User: The target is a YncE family protein from Mycobacteriales.

Target sequence: MIEAETLTVTDTIAAGRSPHDVAVDPSTRTAFVPNADDGTVSVIDLETLTVTDTLRVGKQPYGATVDPNNHTAYVVNVADDSVSVIER

Starting nanobody, numbered sequentially: QVQLQESGGGLVQPGGSLRLSCIASGRGLNILIMGWFRQVPGKERTFVSGITWSGGTTYYVNSVKGRFTISRDRAKNTVYLQMNSLKPEDTAVYYCAALLYSELGPYWGQGTQVTVSS

Structure prediction before any mutation:
């Protein structure tokens, strides 16, 4: 379980991260695409290339990562200083 | 406006190798993911492999793991599929696919034929 109550935008920006980076779970062939302007994450089935869900998260979701062991996605909401946890 | 151009298909004997390439071009090209699909006549197009553009995370259908390797050259907007240990079951038209940030797509190439025959 990863929890972060505060993330500084400066640290994220200083790392040179590309906005809207997708996170992929290779074993489930699922992608999570942050939609910063909407406060949502698109869930994509990579075998069909279709959006299967659109989930509400925090303000300005910027990056995502997936734990390959439990298939949990973590989305950083830079305007809220929060992390959304997306579980199967 | 977004065009995908495959190349590298052909005829090869079982156990052989081929390398496919796909170049993406167009205005406002913000690639999120590129990948490969294949289609056998009379069947639906099925997933083969994909790669995230920024992070380079690769994923494969189980039947090609260990034999196929996907890679990309971000400077050339090009994705590659190295296909080794080819089997007759790999015979298909191979399509390049792309998802973009602003307009997810999918966007498709015209296909390149791969034939594995003894």
């Amino acid at each position: 379980m990863i929890e972060a109550e505060t993330l500084t935008v400066t640290d994220t920006i200083a790392a040179g991260r590309s906005p809207h980076d997708v996170a992929v779970d290779p074993s489930t062939r699922t992608a999570f695409v942050p939609n910063a302007d909407d406060g949502t994450v698109s869930v994509i089935d990579l075998e069909t290339l279709t959006v299967t869900d659109t989930l509400r998260v925090g303000k300005q979701p910027y990056g995502a990562t997936v734990d390959p062991n439990n298939h949990t996605a973590y989305v950083v909401n830079v305007a809220d200083d929060s992390v959304s946890v997306i579980e199967r | 406006q977004v065009q995908l151009q495959e190349s590298g298909g052909g005829l090869v004997q079982p156990g052989g190798s081929l390398r496919l390439s796909c170049i993406a071009s167009g205005r406002g090209l913000n690639i999120l993911i590129m990948g490969w699909f294949r289609q056998v006549p009379g069947k639906e197009r099925t997933f083969v492999s994909g790669i995230t553009w920024s992070g380079g995370t690769t994923y494969y259908v189980n039947s090609v793991k260990g034999r196929f390797t996907i890679s990309r050259d971000r400077a050339k907007n090009t994705v590659y599929l190295q296909m080794n240990s080819l089997k007759p079951e790999d015979t298909a038209v191979y399509y390049c696919a792309a998802l973009l940030y602003s307009e997810l797509g999918p966007y498709w190439g015209q296909g390149t034929q791969v034939t594995v025959s003894s």

Reply: All structures and changes in binding discussed here come from calculation, not experiment.

User: What does L29S/S54N/S102G do to the nanobody?

Reply: It gives a predicted gain and becomes the incumbent. In CDR2, S54 hydrogen-bonds to target D21, whereas N54 bonds to target S18. Binder positions 29 and 102 have no lasting target contact before or after. Nearby packing shifts, with binder Y101 gaining target V33 and binder Y59 losing target V24 and P26, so no single mutation can take the credit.

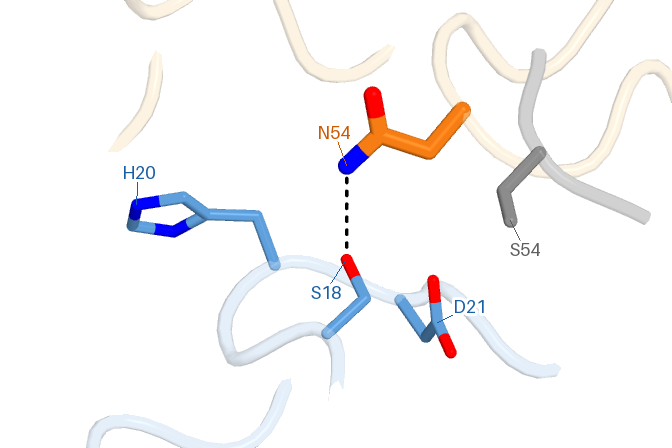
S54N is shown with target S18, H20 and D21, with the old side chain gray, the new one orange and target residues blue. Throughout, dashed lines are the polar contacts of just the one model drawn; only those that persist from model to model count as bonds in the text.

User: Building on that, what about L32N/T57D/L104R?

Reply: The calculation strongly disfavors it and finds no reliable binding mode. In the incumbent, L32 in CDR1 packs against target V22 and V33, T57 in CDR2 against target V24, and L104 in CDR3 against target V51, with which it also shares a backbone hydrogen bond. Putting polar groups beside all these valines may cost too much.

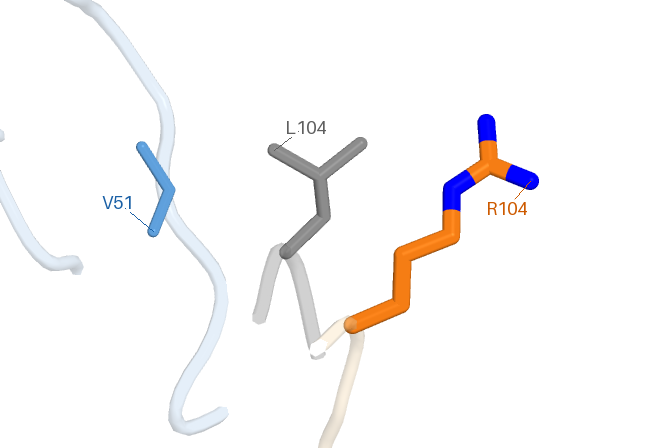
L104R is overlaid on the incumbent's pose beside target V51.

User: And L32I/L99P?

Reply: This is a large predicted loss. I32 keeps target V33 but loses V22. In CDR3, L99 rests on target I44, while P99 meets L49 instead. Isoleucine branches closer to the backbone than leucine, and proline is short and constrains the loop, so both plausibly fit this hydrophobic surface less well.

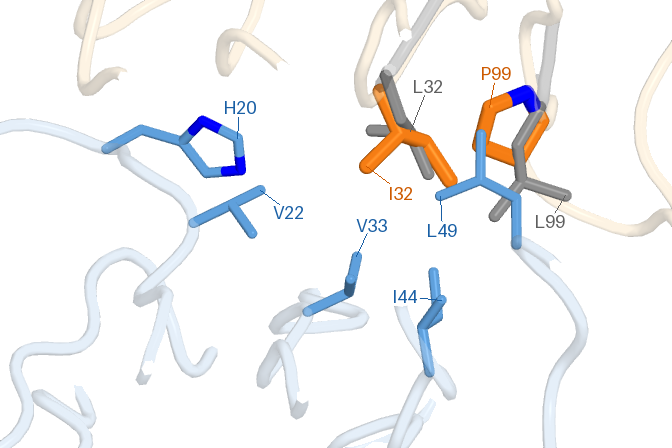
L32I and L99P appear with target H20, V22, V33, I44 and L49.

User: How does Y59A/A97E/Y101F fare?

Reply: It badly underperforms in silico, with no dependable placement on the target. Alanine removes the CDR2 ring that lies on target L46. Glutamate puts a charge at the base of CDR3, where A97 grazes target L49. Both seem harsher than removing the hydroxyl from Y101, which packs on target H20 and V33, but their effects cannot be separated.

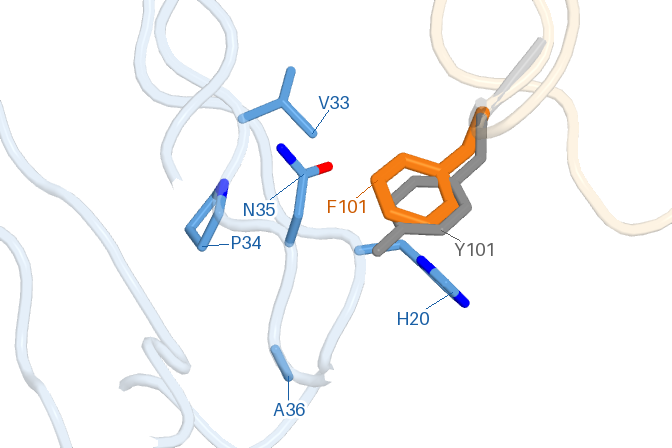
Y101F is superimposed on the incumbent's pose near target H20, V33 and N35.

User: What happens with Y59R/A97S/P106Q?

Reply: Another large predicted loss follows, and the complex is too uncertain to read new contacts from. Y59 normally covers target L46, while A97 and the CDR3 residue P106 sit by target L49. Every replacement is more polar, which probably suits these leucines poorly.

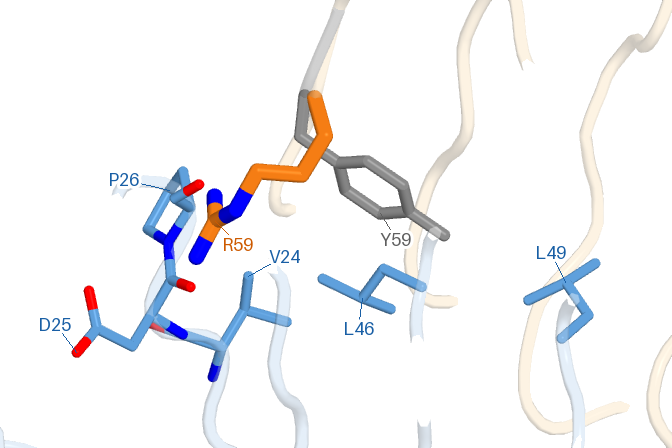
Y59R is placed on the incumbent's pose near target V24, P26 and L46.

User: What about L32F/L99I, where both residues stay hydrophobic?

Reply: It is heavily disfavored by the calculation, which cannot dock it convincingly. The original leucines contact target V22, V33 and I44. A bulky ring at 32 and earlier branching at 99 preserve greasiness but alter shape, suggesting that hydrophobicity alone is not enough here.

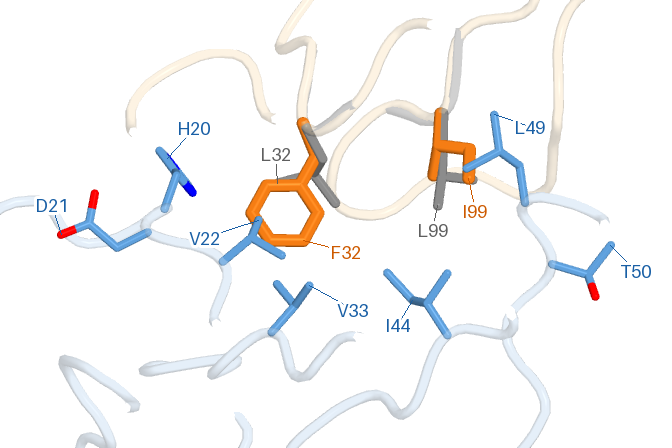
L32F and L99I are laid over the incumbent's pose near target V22, V33 and I44.

User: Next is T57R/E103R/P106D.

Reply: The predicted loss is large, and no trustworthy pose emerges. T57 lies against target V24, E103 in CDR3 only brushes target V51, and P106 sits on target L49. Aspartate in place of proline may be especially awkward against that leucine, though either arginine could contribute.

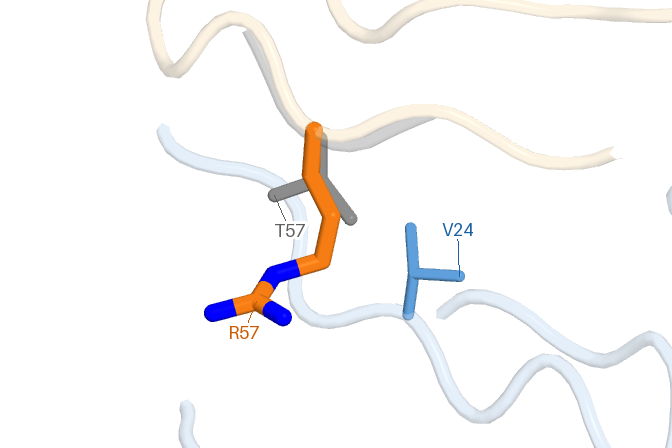
T57R is modelled on the incumbent's pose next to target V24.

User: How about Y101N/L104F/P106L?

Reply: This mutant underperforms by a wide margin in silico, leaving its binding mode unresolved. It removes the ring facing target H20 and V33 and enlarges the side chains facing target V51 and L49. Reshaping so much of CDR3 may disturb its fit, but the old contacts single out no cause.

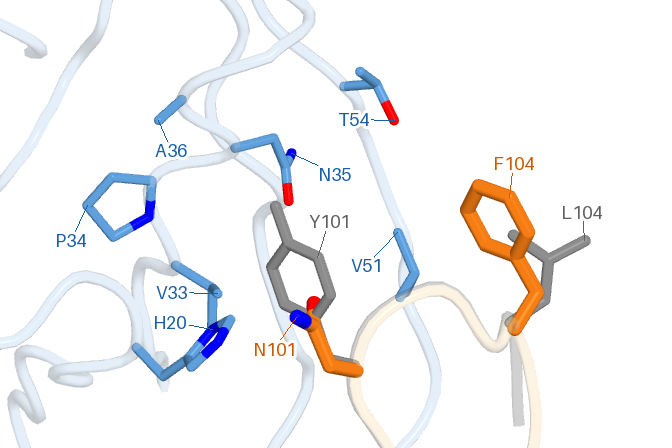
L104F and Y101N are set on the incumbent's pose with target H20, V33, N35 and V51.

User: What does N30D/T57E/L104R give?

Reply: The calculation favors it, and it becomes the incumbent. R104 retains leucine's packing and backbone pairing with target V51 and adds a hydrogen bond to that residue's backbone. E57 still packs on target V24, and D30 in CDR1 just reaches target H20, where N30 had no stable contact.

Arginine and glutamate can presumably pack with their carbon stems while keeping their charges exposed. L104R was also in the disfavored L32N/T57D/L104R, so that result cannot be blamed on arginine alone.

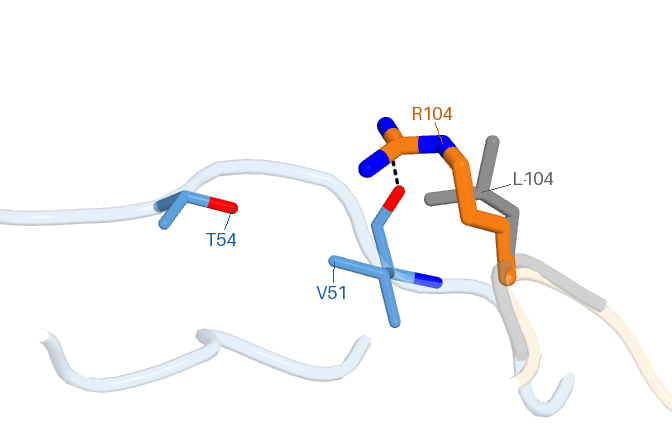
L104R is shown beside target V51 and T54.

User: From this incumbent, what about L32W/I33L/L99K?

Reply: A large predicted loss results, with no credible arrangement of the complex. L32 now contacts target H20, V22 and V33, its CDR1 neighbor I33 contacts target L49, and L99 spans target I44 and L49. Tryptophan may crowd this patch, and lysine would bring a charge into it.

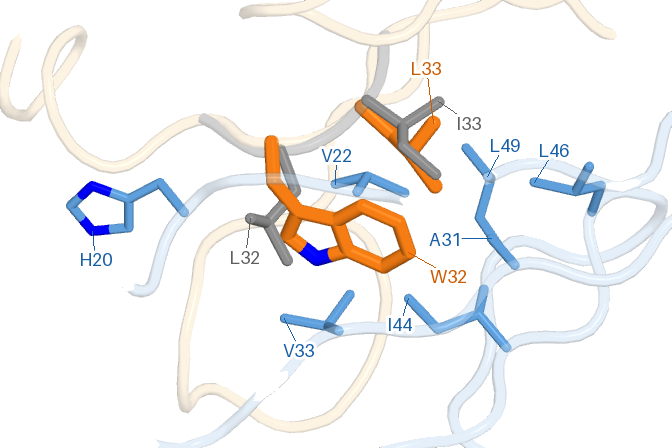
L32W and I33L are overlaid on the incumbent's pose near target V22, V33 and L49.

User: And T52W/E57Y/R104W?

Reply: It underperforms in silico. In CDR2, W52 keeps threonine's contacts with target V22 and V24 and extends to A31, V33 and L46. However, binder L32 loses its packing, so the large ring may simply displace it. Y57 only skims target V24 and P26, and W104 keeps just the backbone pairing with target V51.

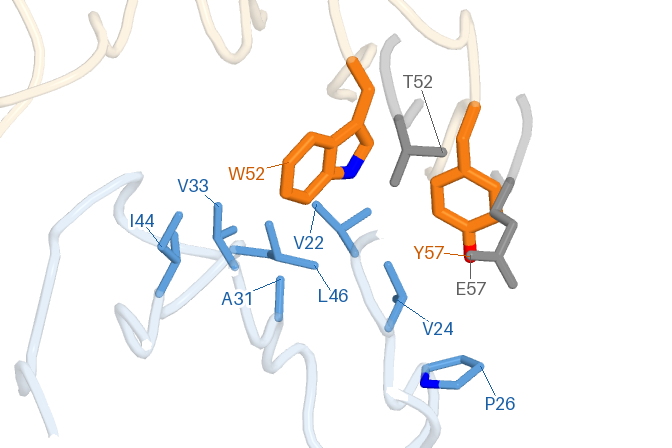
T52W and E57Y appear with target V22, V24, P26, V33 and L46.

User: What is the result for L32I/I33A?

Reply: The calculation disfavors it. I32 holds target V33 and picks up I44 but gives up H20 and V22. A33 scarcely reaches target L46 and L49, whereas I33 packs on L49. Both L32I mutants lose target V22, suggesting that leucine's shape is better for bridging V22 and V33.

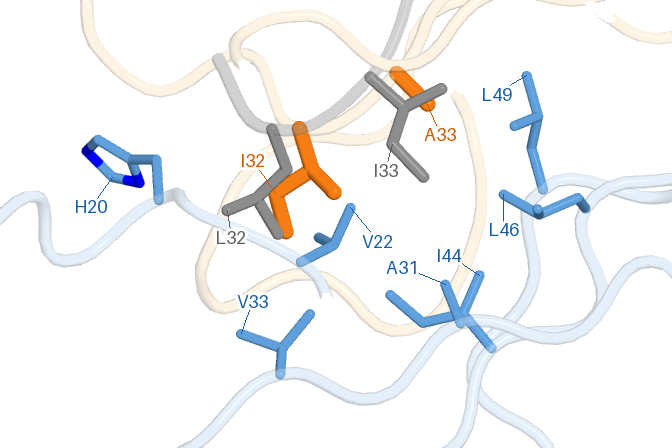
L32I and I33A are drawn with target H20, V22, V33, I44 and L49.

User: How does L32T/A97G/Y101F compare?

Reply: It comes out as a predicted loss. The shorter T32 retains only target V22, and G97, like alanine, hardly touches target L49. F101 still packs on target H20 and V33 but lacks the packing and hydrogen bond that Y101 makes with target N35 in this incumbent. Reduced coverage at 32 is a plausible cause, though it is not isolated.

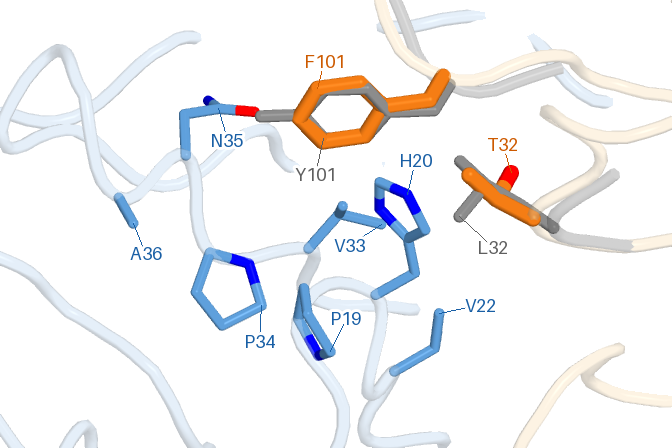
Y101F and L32T are shown with target H20, V22, V33 and N35.

User: What about Y59E/A97I?

Reply: It falls far behind the incumbent in silico and has no well-defined pose. Glutamate replaces the ring on target L46 with a charge, and isoleucine may be too bulky for alanine's place near target L49. Positions 59 and 97 again change together, so either could be responsible.

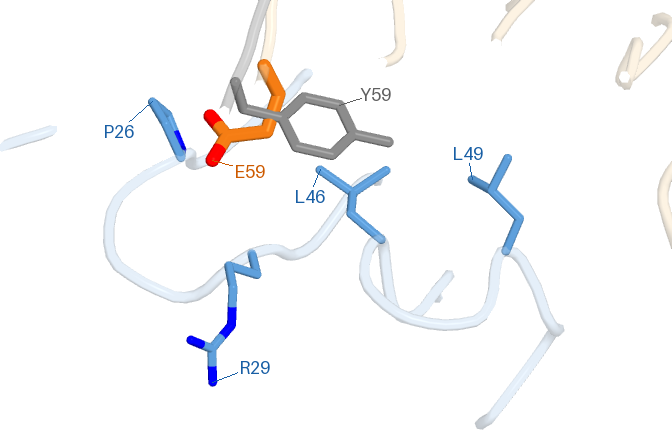
Y59E is superimposed on the incumbent's pose near target P26, R29, L46 and L49.

User: And Y59W/Y101I?

Reply: It outperforms the incumbent in silico and replaces it. Y59 packs only on target L46, while W59 covers V24, P26 and L46 and hydrogen-bonds to the L46 backbone. The indole offers both a broader nonpolar face and an NH donor. I101 has no persistent contact, giving up target H20, V33 and N35. The contacts therefore point to tryptophan as the likelier source of the gain.

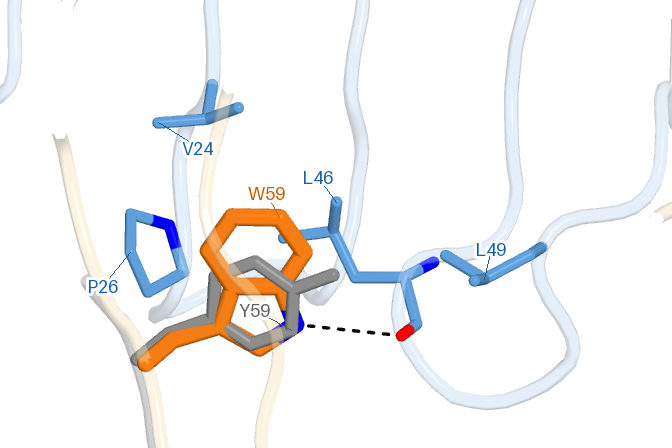
Y59W is shown against target V24, P26, L46 and L49.

User: Starting there, what does N54G/W59Y do?

Reply: It brings a predicted loss. Y59 retreats to packing on target L46, without V24, P26 or the backbone hydrogen bond. In this incumbent N54 packs against and hydrogen-bonds to target D21, whereas G54 merely grazes target H20. Binder S29, L32 and L99 gain contacts, but apparently not enough to compensate.

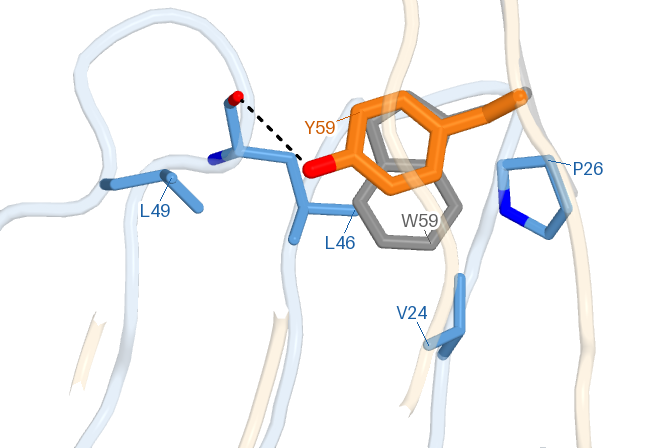
W59Y appears with target V24, P26, L46 and L49.

User: How about N54K/E57Y/R104W?

Reply: The calculation disfavors it strongly. K54 touches target D21 but loses the hydrogen bond, despite its complementary charge. Y57 packs on target V24 and P26 while W59 loses both, suggesting that the rings compete for one surface. W104 preserves the packing and backbone pairing with target V51. These shifts do not fully explain the size of the loss.

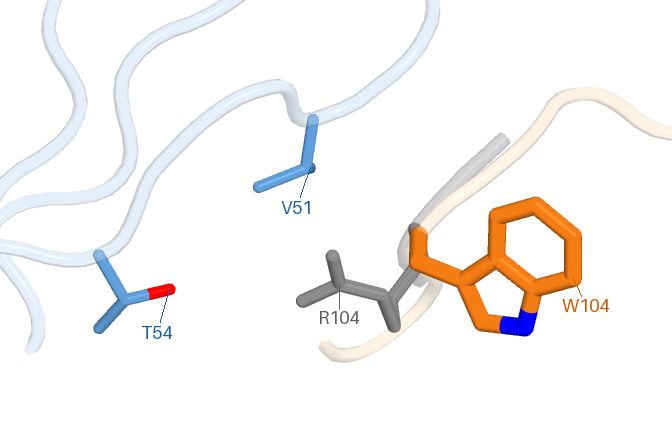
R104W is drawn beside target V51 and T54.

User: What happens with E57D/W59Y/R104Y?

Reply: This mutant underperforms in silico. The shorter D57 loses target V24 and only brushes V22, and Y59 again keeps just its packing on target L46. Y104 maintains arginine's contacts with target V51. Both W59Y mutants fall short, which supports tryptophan, although each carries other mutations.

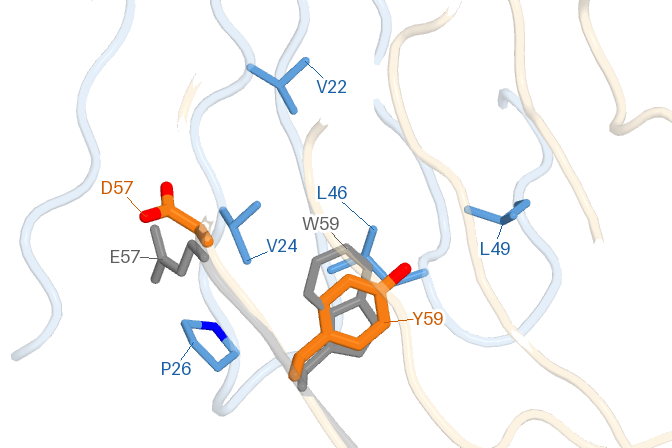
W59Y and E57D are shown with target V22, V24, P26 and L46.

User: Which design is best overall, and what does this target want from a binder?

Reply: The best carries L29S/N30D/S54N/T57E/Y59W/Y101I/S102G/L104R. It shows a large predicted gain over the start and has a confidently modelled interface.

Final sequence: QVQLQESGGGLVQPGGSLRLSCIASGRGSDILIMGWFRQVPGKERTFVSGITWNGGETWYVNSVKGRFTISRDRAKNTVYLQMNSLKPEDTAVYYCAALLIGERGPYWGQGTQVTVSS

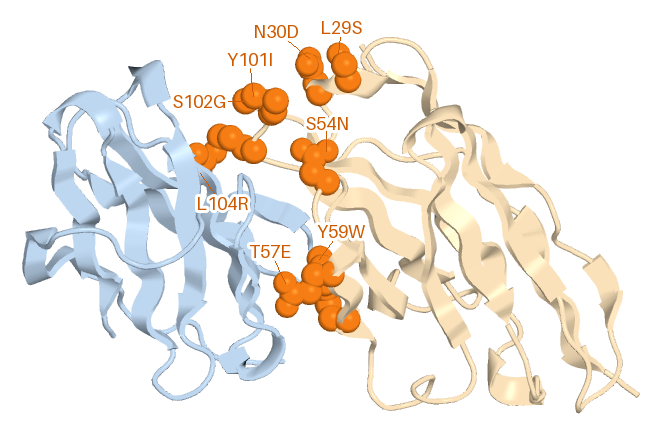
The whole final complex is shown with the target pale blue, the binder pale orange and the side chains that differ from the start as orange spheres.

The predictions favor closely fitted nonpolar side chains on the target's valines, leucines and isoleucine. Binder L32 bridges target V22 and V33, I33 meets V22 and L49, and L99 rests on I44. Binder P106 also covers target L49, framework F37 lies on E47, T48 and L49, and framework F47 on E47.

In CDR2, they favor a compact T52 on target V22 and V24, a hydrogen-bonding N54 at D21, and E57 with enough reach for V24. Tryptophan at binder 59 spans target V24, P26 and L46 and bonds to the L46 backbone. In CDR3, position 104 pairs with the backbone of target V51 and accommodates arginine, while 101 can do without its ring.

The predictions argue against resizing or reshaping binder L32 and L99, replacing A97 or P106, putting small or charged residues at 59, and adding aromatic bulk at 52, 57 or 104. Because every mutant combines mutations, these preferences for individual positions remain inferences.